# Shaping a minibinder against the DOMON domain protein Y73F4A.2

The starting design is a helical minibinder of 93 residues, with no reliably predicted way of sitting on its target. That target is the DOMON domain-containing protein Y73F4A.2 of *Caenorhabditis elegans*, and the sequence used may represent a single domain of it.

Target sequence: KTCKYDSSDFEVYWRFANNSINMQFMNTDIKNNEWTGVGFGDDKNNFVGVFFMVSNNQVTVRTGSTTQHGPPTFTQSGTNTASVSTQALNYFPEDKTMSAVVQIPIQFNGRSLQSCQKWRFVKSGKIENGQLTRNDKSPKEKKVCPMECN

Starting binder: MTPEERARNHPELRAYLRRFRDLARDVFLYGLGADSLSPAEREAWLRLYDDLGEARDDLRAATRELGFDDQLDERSEFANDVVRRAAPLAARM

The two are predicted to dock like this:
């Protein structure tokens, strides 16, 4: 069963399959030189996530951890943390829409994503001089059971 | 204006692009685990795969009807990749 989270700023679809969360993440109100993302965890002061940076009208992806106010601390390359598989990284400036397809292993950054827990959707923060600033608004929270779409 | 931009600016072509993209997403969300699907899930996946092929053909036909070549624009790049990756999975079923 395909699960979704749909709001004025997000259109996110996922399915739990093959020890991964297969996800299409779209932010429909993001500007060039902003970042967005999805985080996982009940602790608002320490949650892990996948973060998308729009720069030069292109999308790049990093994983890491953050707090409710950000900015994220990224996982270093070559660490023991699980990486995500990504493709279809697009930014459409006329529509202010970024899109990404990610495959996130359920053992992610020392956390199991299989259990029911809060997912946290970060609408945007600025990117200044290659550095992420804190997010403009607190993340939207949704309790998600990835296998049950609830 | 590029041919891709003209195609994107035609409202009916946007609808074909949306359908193609949405079906590709649904196939993708199933297809990475195709070997682990139940018989009922395999049947549902194969129907989505057939619909995806039809949506691709419809988009190409609509593009040609408007006088453009049938190259798909960058918004359909993901969907084209899904078609390529799904074909061997469908052949195993």
């Amino acid at each position: 069963k395909t699960c979704k989270y749909d709001s004025s700023d997000f259109e996110v679809y996922w399915r739990f399959a093959n020890n991964s969360i297969n996800m299409q993440f779209m932010n429909t109100d993001i500007k060039n030189n902003e970042w967005t993302g999805v985080g996982f965890g009940d602790d608002k002061n320490n949650f892990v996530g996948v973060f998308f940076m729009v720069s030069n009208n292109q999308v790049t992806v990093r994983t890491g951890s953050t707090t409710q106010h950000g900015p994220p601390t990224f996982t270093q390359s070559g660490t023991n943390t699980a990486s995500v598989s990504t493709q279809a990284l697009n930014y459409f400036p006329e529509d202010k829409t970024m899109s990404a397809v990610v495959q996130i292993p359920i053992q992610f950054n020392g956390r199991s994503l299989q259990s029911c827990q809060k997912w946290r959707f970060v609408k945007s923060g600025k990117i200044e001089n290659g550095q992420l600033t804190r997010n403009d608004k607190s993340p939207k929270e949704k309790k998600v059971c990835p296998m049950e779409c609830n | 204006m590029t041919p891709e931009e003209r195609a994107r600016n035609h409202p009916e072509l946007r609808a074909y692009l949306r359908r193609f993209r949405d079906l590709a997403r649904d196939v993708f969300l199933y297809g990475l685990g195709a070997d682990s699907l139940s018989p009922a899930e395999r049947e549902a996946w194969l129907r989505l795969y057939d619909d995806l092929g039809e949506a691709r053909d419809d988009l190409r036909a609509a593009t040609r009807e408007l006088g453009f070549d049938d190259q798909l624009d960058e918004r359909s790049e993901f969907a084209n990749d899904v078609v390529r990756r799904a074909a061997p999975l469908a052949a195993r079923m």

All structures and binding changes described here are computed, not measured in the laboratory. Each step makes one or more substitutions in the running best and is judged against it.

## The first helix and the target's strands

Step 1 is L29W, in the binder's first helix. Were the binder to take on this substitution, the predicted result would be a loss of binding. Neither version settles into a dependable pose, so contacts cannot explain the difference. Leucine stays.

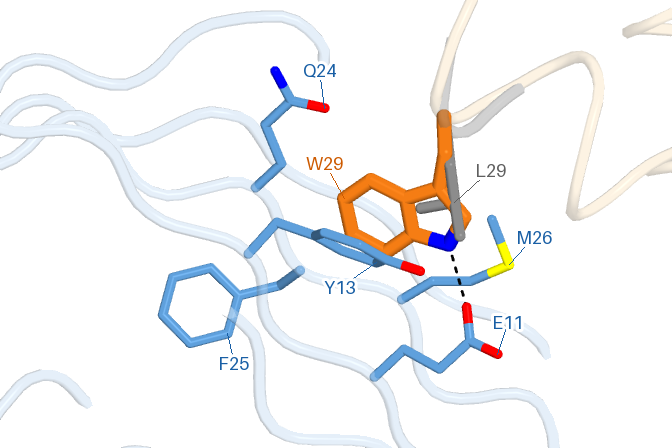
Binder L29W near target Y13, Q24 and M26, with the old binder laid onto the new pose, the old side chain gray, the new one orange and target residues blue. Throughout, dashed lines are the polar contacts of just the one model drawn; the discussion ignores those that don't recur across predictions.

Step 2 changes the neighbouring residue with F28L. The model says this strengthens the interface. The binder now takes a defined position, with its L28 resting against target V101 on a strand. Both side chains are hydrophobic, so the likely difference is shape: leucine may fit where a rigid phenyl ring cannot. F28L is carried forward.

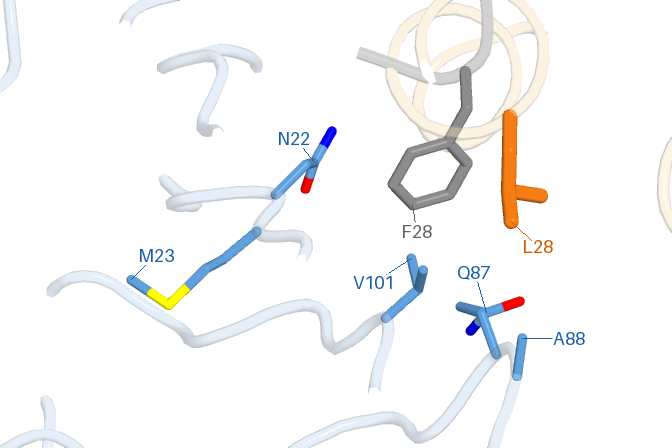
Binder F28L with target N22, Q87 and V101.

Step 3 is L32H/S36N/R85D. According to the prediction, this variant binds worse than the running best. Binder L32 lies against target N22 and Q87, whereas histidine keeps N22 and exchanges Q87 for packing and a hydrogen bond with Q103. Binder N36 hydrogen-bonds to target N18, which serine only grazed. In the third helix, binder R85 had bonded to the backbone of target Q87, and the short, acidic aspartate makes no lasting contact. Losing the hold on Q87 may outweigh the new bonds, but no single substitution can be blamed. None is kept.

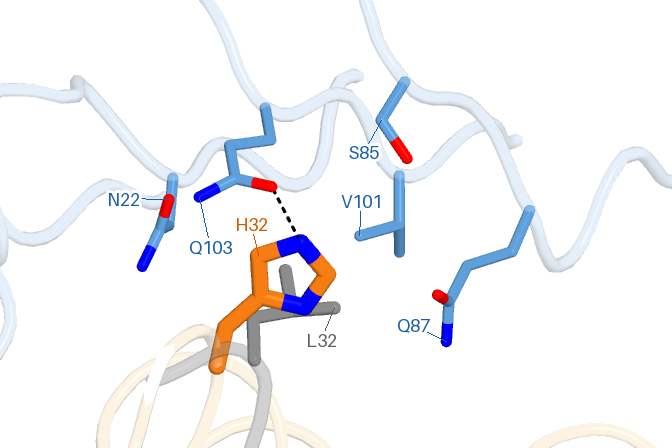
Binder L32H among target N22, Q87 and Q103.

## The third helix and the strand around target N90

Step 4 places F78Y on the binder, and predicted binding rises sharply over the running best. Phenylalanine touched only target A88. Tyrosine extends the packing to target N90 and F92 and hydrogen-bonds to N90, suggesting that a ring with a polar tip suits this mixed aromatic and polar surface.

The whole binder also shifts. Its R8 and R14 meet the short target helix carrying E94 and D95, while its D26 releases target T2, and its L29 and L32 lose contacts with target N22. The gain may therefore reflect the new seating as well as the added hydroxyl. F78Y is carried forward.

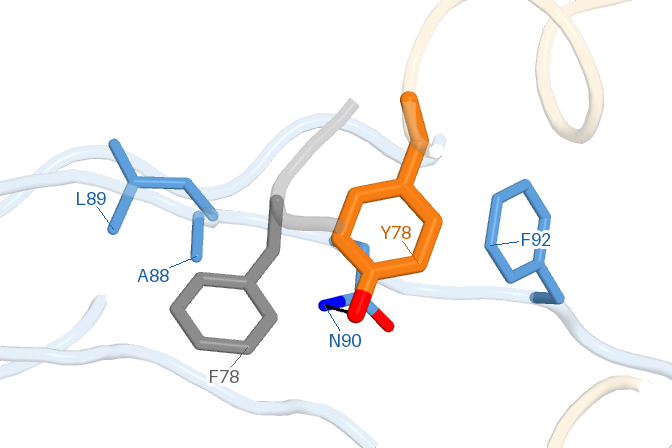
Binder F78Y beside target A88, L89, N90 and F92, with the old binder laid onto the new pose.

In step 5, the V82M change is predicted to hurt binding badly. Both valine and methionine contact target A88, so the longer side chain finds no new partner. The pose moves, and binder P3, E4 and R6 engage the region around target E94 as binder R8 and R14 lose their packing there. Plausibly the third helix needs a compact residue here to lie close to the strand. Valine stays.

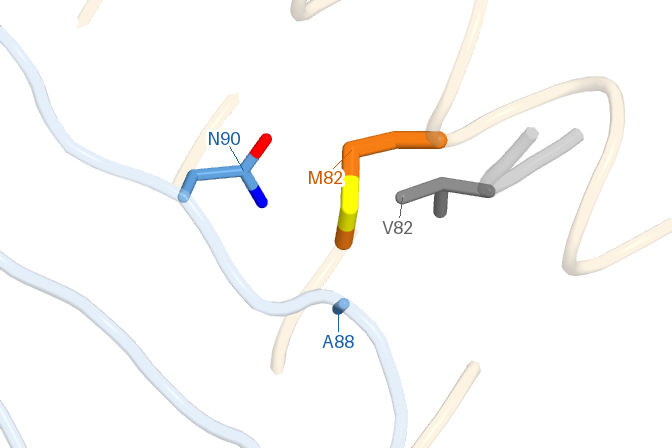
Binder V82M with target A88 and N90.

## Across the strands to the target's acidic helix

Step 6 is R21Y/S36E/R60I, after which computed affinity turns out slightly higher. Binder R21 formed a salt bridge with target D95 and hydrogen bonds to N90 and the backbone of T97. Tyrosine gives up the salt bridge and the T97 bond but lies across target M26, N90, T97 and S99. It preserves the bond to N90, along with one from its own backbone to target Q24.

Binder E36 reaches target A17 and the backbone of N18, where serine only brushed target R15. Position 60, in the second helix, has no stable target contact before or after. Broader packing may account for the small gain, though the substitutions are not separated here. All three are carried forward.

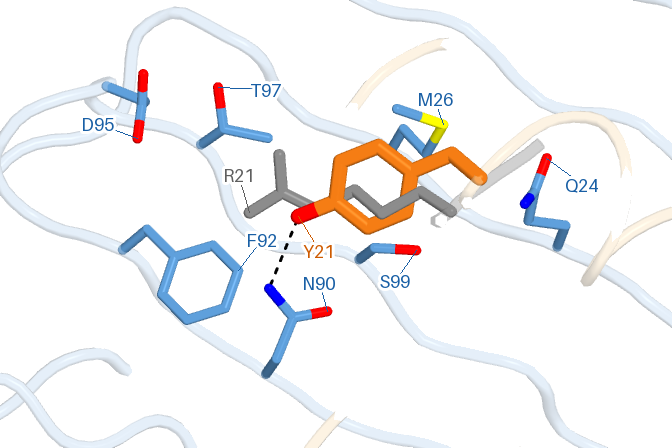
Binder R21Y among target Q24, M26, N90, D95, T97 and S99.

Step 7 is Y30W/R75S/Y78K. Were the binder to adopt these together, the expected result would be a large loss of binding. Binder W30 keeps the tyrosine's contacts with target T2 and R15. Serine at 75, however, abandons the arginine's packing against target F92 and its salt bridge with D95. Lysine at 78 bonds to the backbones of target N57 and Y91 but loses the ring's packing along L89, N90 and F92. The stripped third helix is the likeliest cause, although the individual effects are unknown. The set is dropped.

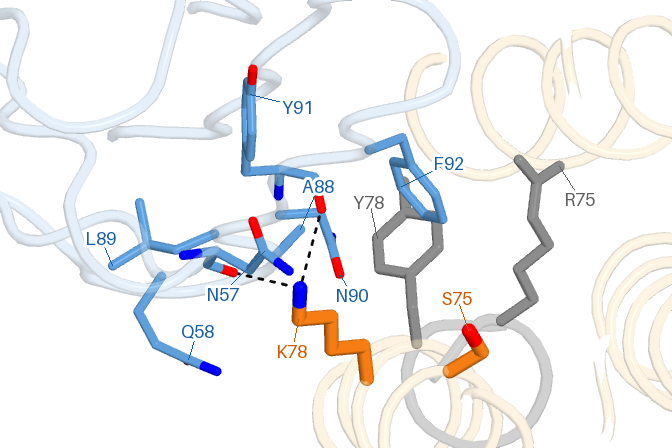
Binder Y78K and R75S with target N57, L89, N90, Y91 and F92.

Step 8 is R14K, which the model says weakens the interface. Arginine, in the first helix, forms a salt bridge with target D95, while lysine carries the same charge but hardly reaches it. Elsewhere, binder R25 loses its hydrogen bond to target Q24, and binder L32 leaves target Q87. Arginine's longer reach and broader charged group may help to seat the helix, but the loss cannot be pinned on the salt bridge alone. R14 stays.

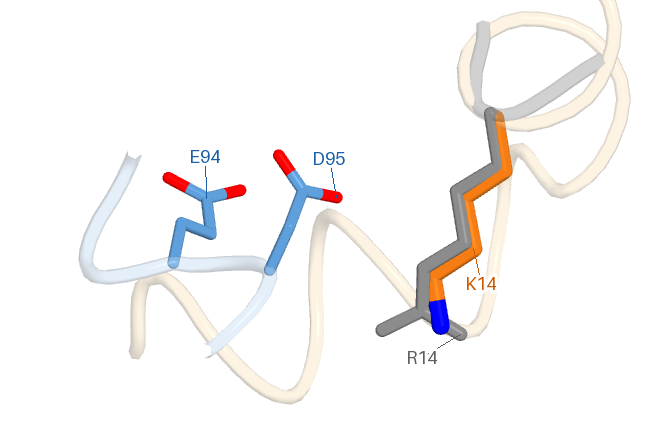
Binder R14K beside target E94 and D95.

Step 9 is Q71R, in the third helix. According to the prediction, the variant binds about as well as the running best. Glutamine's hydrogen bond to target E94 becomes a salt bridge with added packing, and binder R75 also pairs with E94. Meanwhile binder R6 and R14 lose their salt bridges to target E94 and D95, respectively. The acidic patch seems to swap partners without a net gain. Q71 is retained.

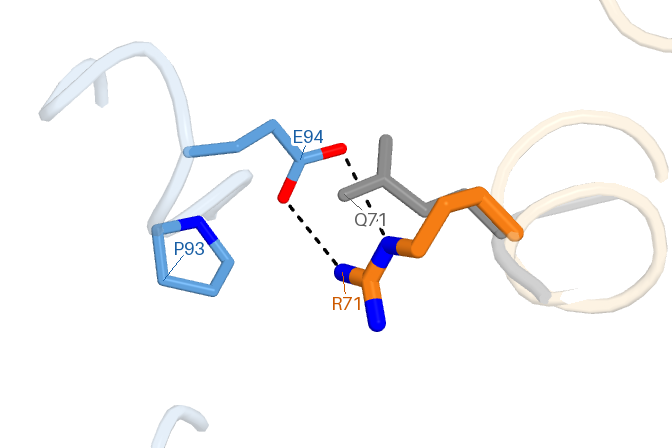
Binder Q71R beside target P93 and E94.

## The first helix over target Y13, N22 and Q24

Step 10 puts R25V on the binder, and predicted binding falls far below the running best. Arginine lies along target Y13 and Q24 and hydrogen-bonds to Q24. With valine, the binder can no longer be placed with confidence. A short, branched side chain probably cannot cover this surface, and valine is also less favourable in a helix. R25 stays.

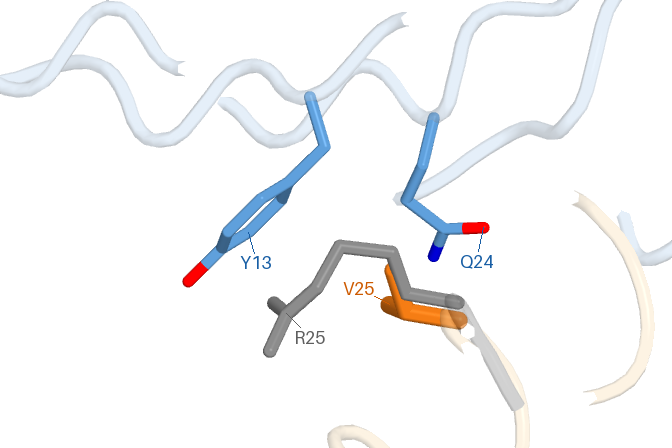
Binder R25V with target Y13 and Q24.

In step 11, the Y21L change is modelled as roughly neutral for binding. Leucine contacts target F92 and S99, giving up the hydrogen bonds to Q24 and N90 and the packing against M26, N90 and T97. Binder R14 and L17 gain contacts with target D95, which may compensate. Position 21 thus appears to accept a sizeable hydrophobic side chain without needing tyrosine's hydroxyl. The running best keeps Y21.

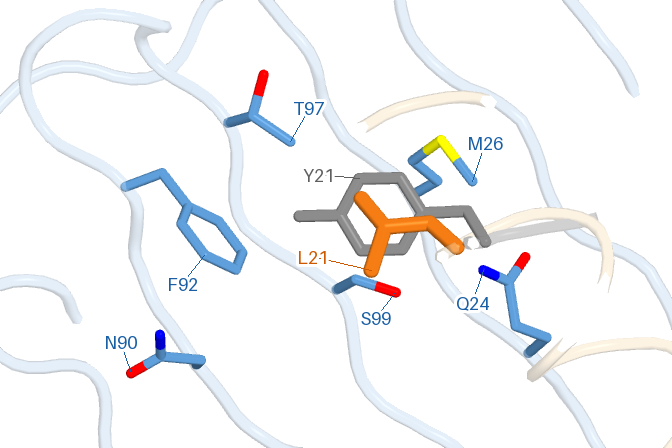
Binder Y21L among target M26, N90, F92, T97 and S99.

Step 12 is L29Q, and predicted affinity turns out lower. Leucine nestles against target Y13, W14, N22 and M23. Glutamine still touches Y13 and N22 and hydrogen-bonds to their backbones, but loses W14 and M23. Burying an amide means stripping water from it, and the new bonds may not repay that cost and the lost packing. Leucine is retained.

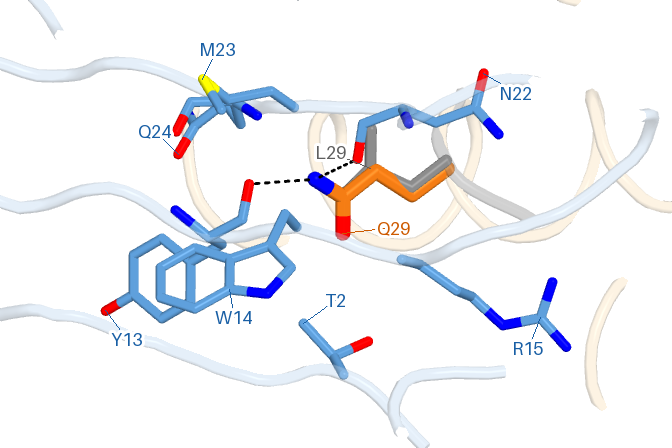
Binder L29Q among target Y13, W14, N22 and M23.

Step 13 tries L29S at the same position. Were the binder to take on serine, the modelled loss of binding would be large. All of leucine's packing partners are lost and the pose shifts, leaving S29 against target T2 with a backbone hydrogen bond to target R15. Tryptophan also fared worse here, albeit in the starting design, so the site appears to call for both hydrophobicity and moderate size. L29 again stays.

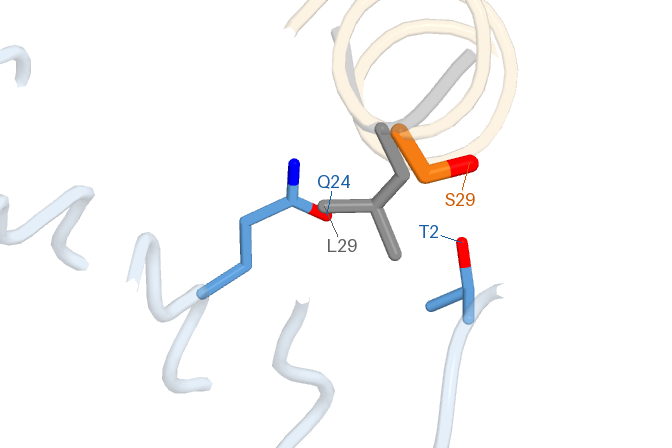
Binder L29S with target T2 and Q24, with the old binder laid onto the new pose.

## The flanks of the interface

Step 14 is L32Q/E36A/F68Y, which the model says leaves the interface about as strong as before. Binder Q32 remains against target N22, loses Q87 and adds a backbone hydrogen bond to target R15. Alanine at 36 gives up the glutamate's contacts with target A17 and N18. Position 68, in a binder loop, touches target E94 with either ring. These positions seem tolerant, although opposing effects could be cancelling. The set is not kept.

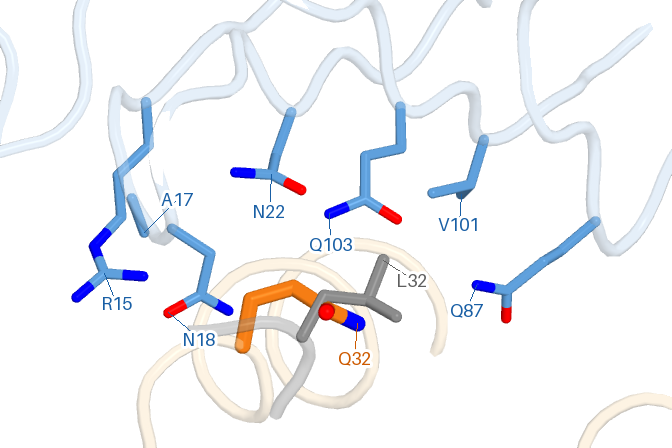
Binder L32Q with target R15, N22 and Q87.

Step 15 is A7H, early in the first helix. According to the prediction, this variant binds much like the running best. Alanine already touches target E94, and histidine adds a hydrogen bond, which may be worth little where water competes for the carboxylate. The bond from binder R25 to target Q24 disappears, as it also does with Y21L, again at no net cost. A7 is retained.

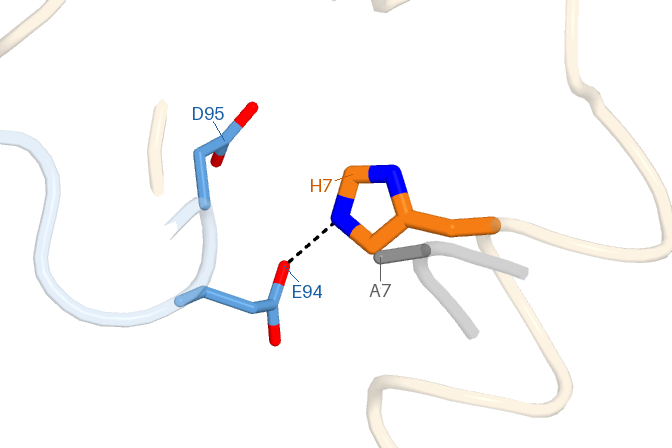
Binder A7H beside target E94 and D95.

Step 16 makes L17T on the binder, and predicted binding edges above the running best. Leucine and the smaller, more polar threonine both lie against target F92. Nearby, binder H10 gains packing against target E94 and D95 and a hydrogen bond to D95, while binder P3 and A7 leave E94 and binder R14 loses its salt bridge. The same rearrangement accompanies steps 12 and 14 without a benefit, so the contacts do not clearly explain this slight gain. L17T is kept.

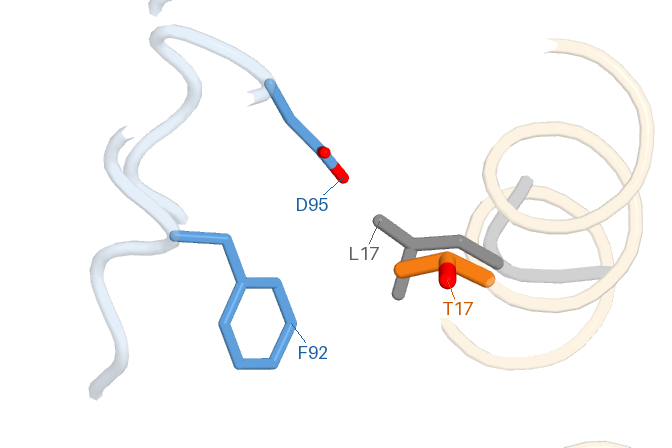
Binder L17T with target F92 and D95.

## The interface as a whole

The best design of the series is the start with L17T/R21Y/F28L/S36E/R60I/F78Y. It is predicted to bind far better than the starting design, and its interface is modelled with confidence.

Final binder: MTPEERARNHPELRAYTRRFYDLARDVLLYGLGADELSPAEREAWLRLYDDLGEARDDLIAATRELGFDDQLDERSEYANDVVRRAAPLAARM

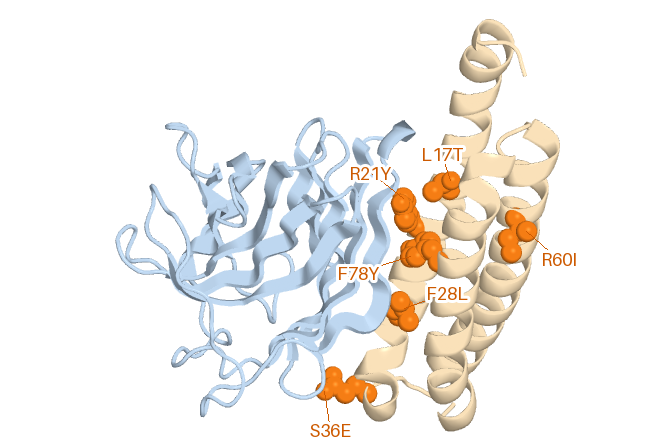
The final complex, with the target pale blue, the binder pale orange and side chains that differ from the start as orange spheres.

The predictions favour a binder that lays its first and third helices across the target's strands. On the first helix, they favour leucine at 28 against target V101, leucine at 29 against target Y13, W14, N22 and M23, and arginine at 25 along target Y13 and Q24, where reach and packing seem to matter more than the hydrogen bond. Position 21 accepts tyrosine or leucine, and threonine is slightly preferred to leucine at 17.

On the third helix, they favour tyrosine at 78 against target N90 and F92. Its hydrogen bond to N90 is absent from the final model, while its packing persists. Position 82 is best left as compact valine. Binder R75 and R85 appear worth preserving, though each was replaced only alongside other substitutions. Facing target E94 and D95, arginine is preferred to lysine at binder position 14, but extra charge at 71 or an extra hydrogen bond at 7 brings no clear gain.

The choices to avoid in the binder, by these predictions, are phenylalanine at 28, very bulky or polar residues at 29, valine at 25, methionine at 82, and loss of the tyrosine at 78. On this target, new hydrogen bonds seldom appear to make up for the loss of well-fitted packing.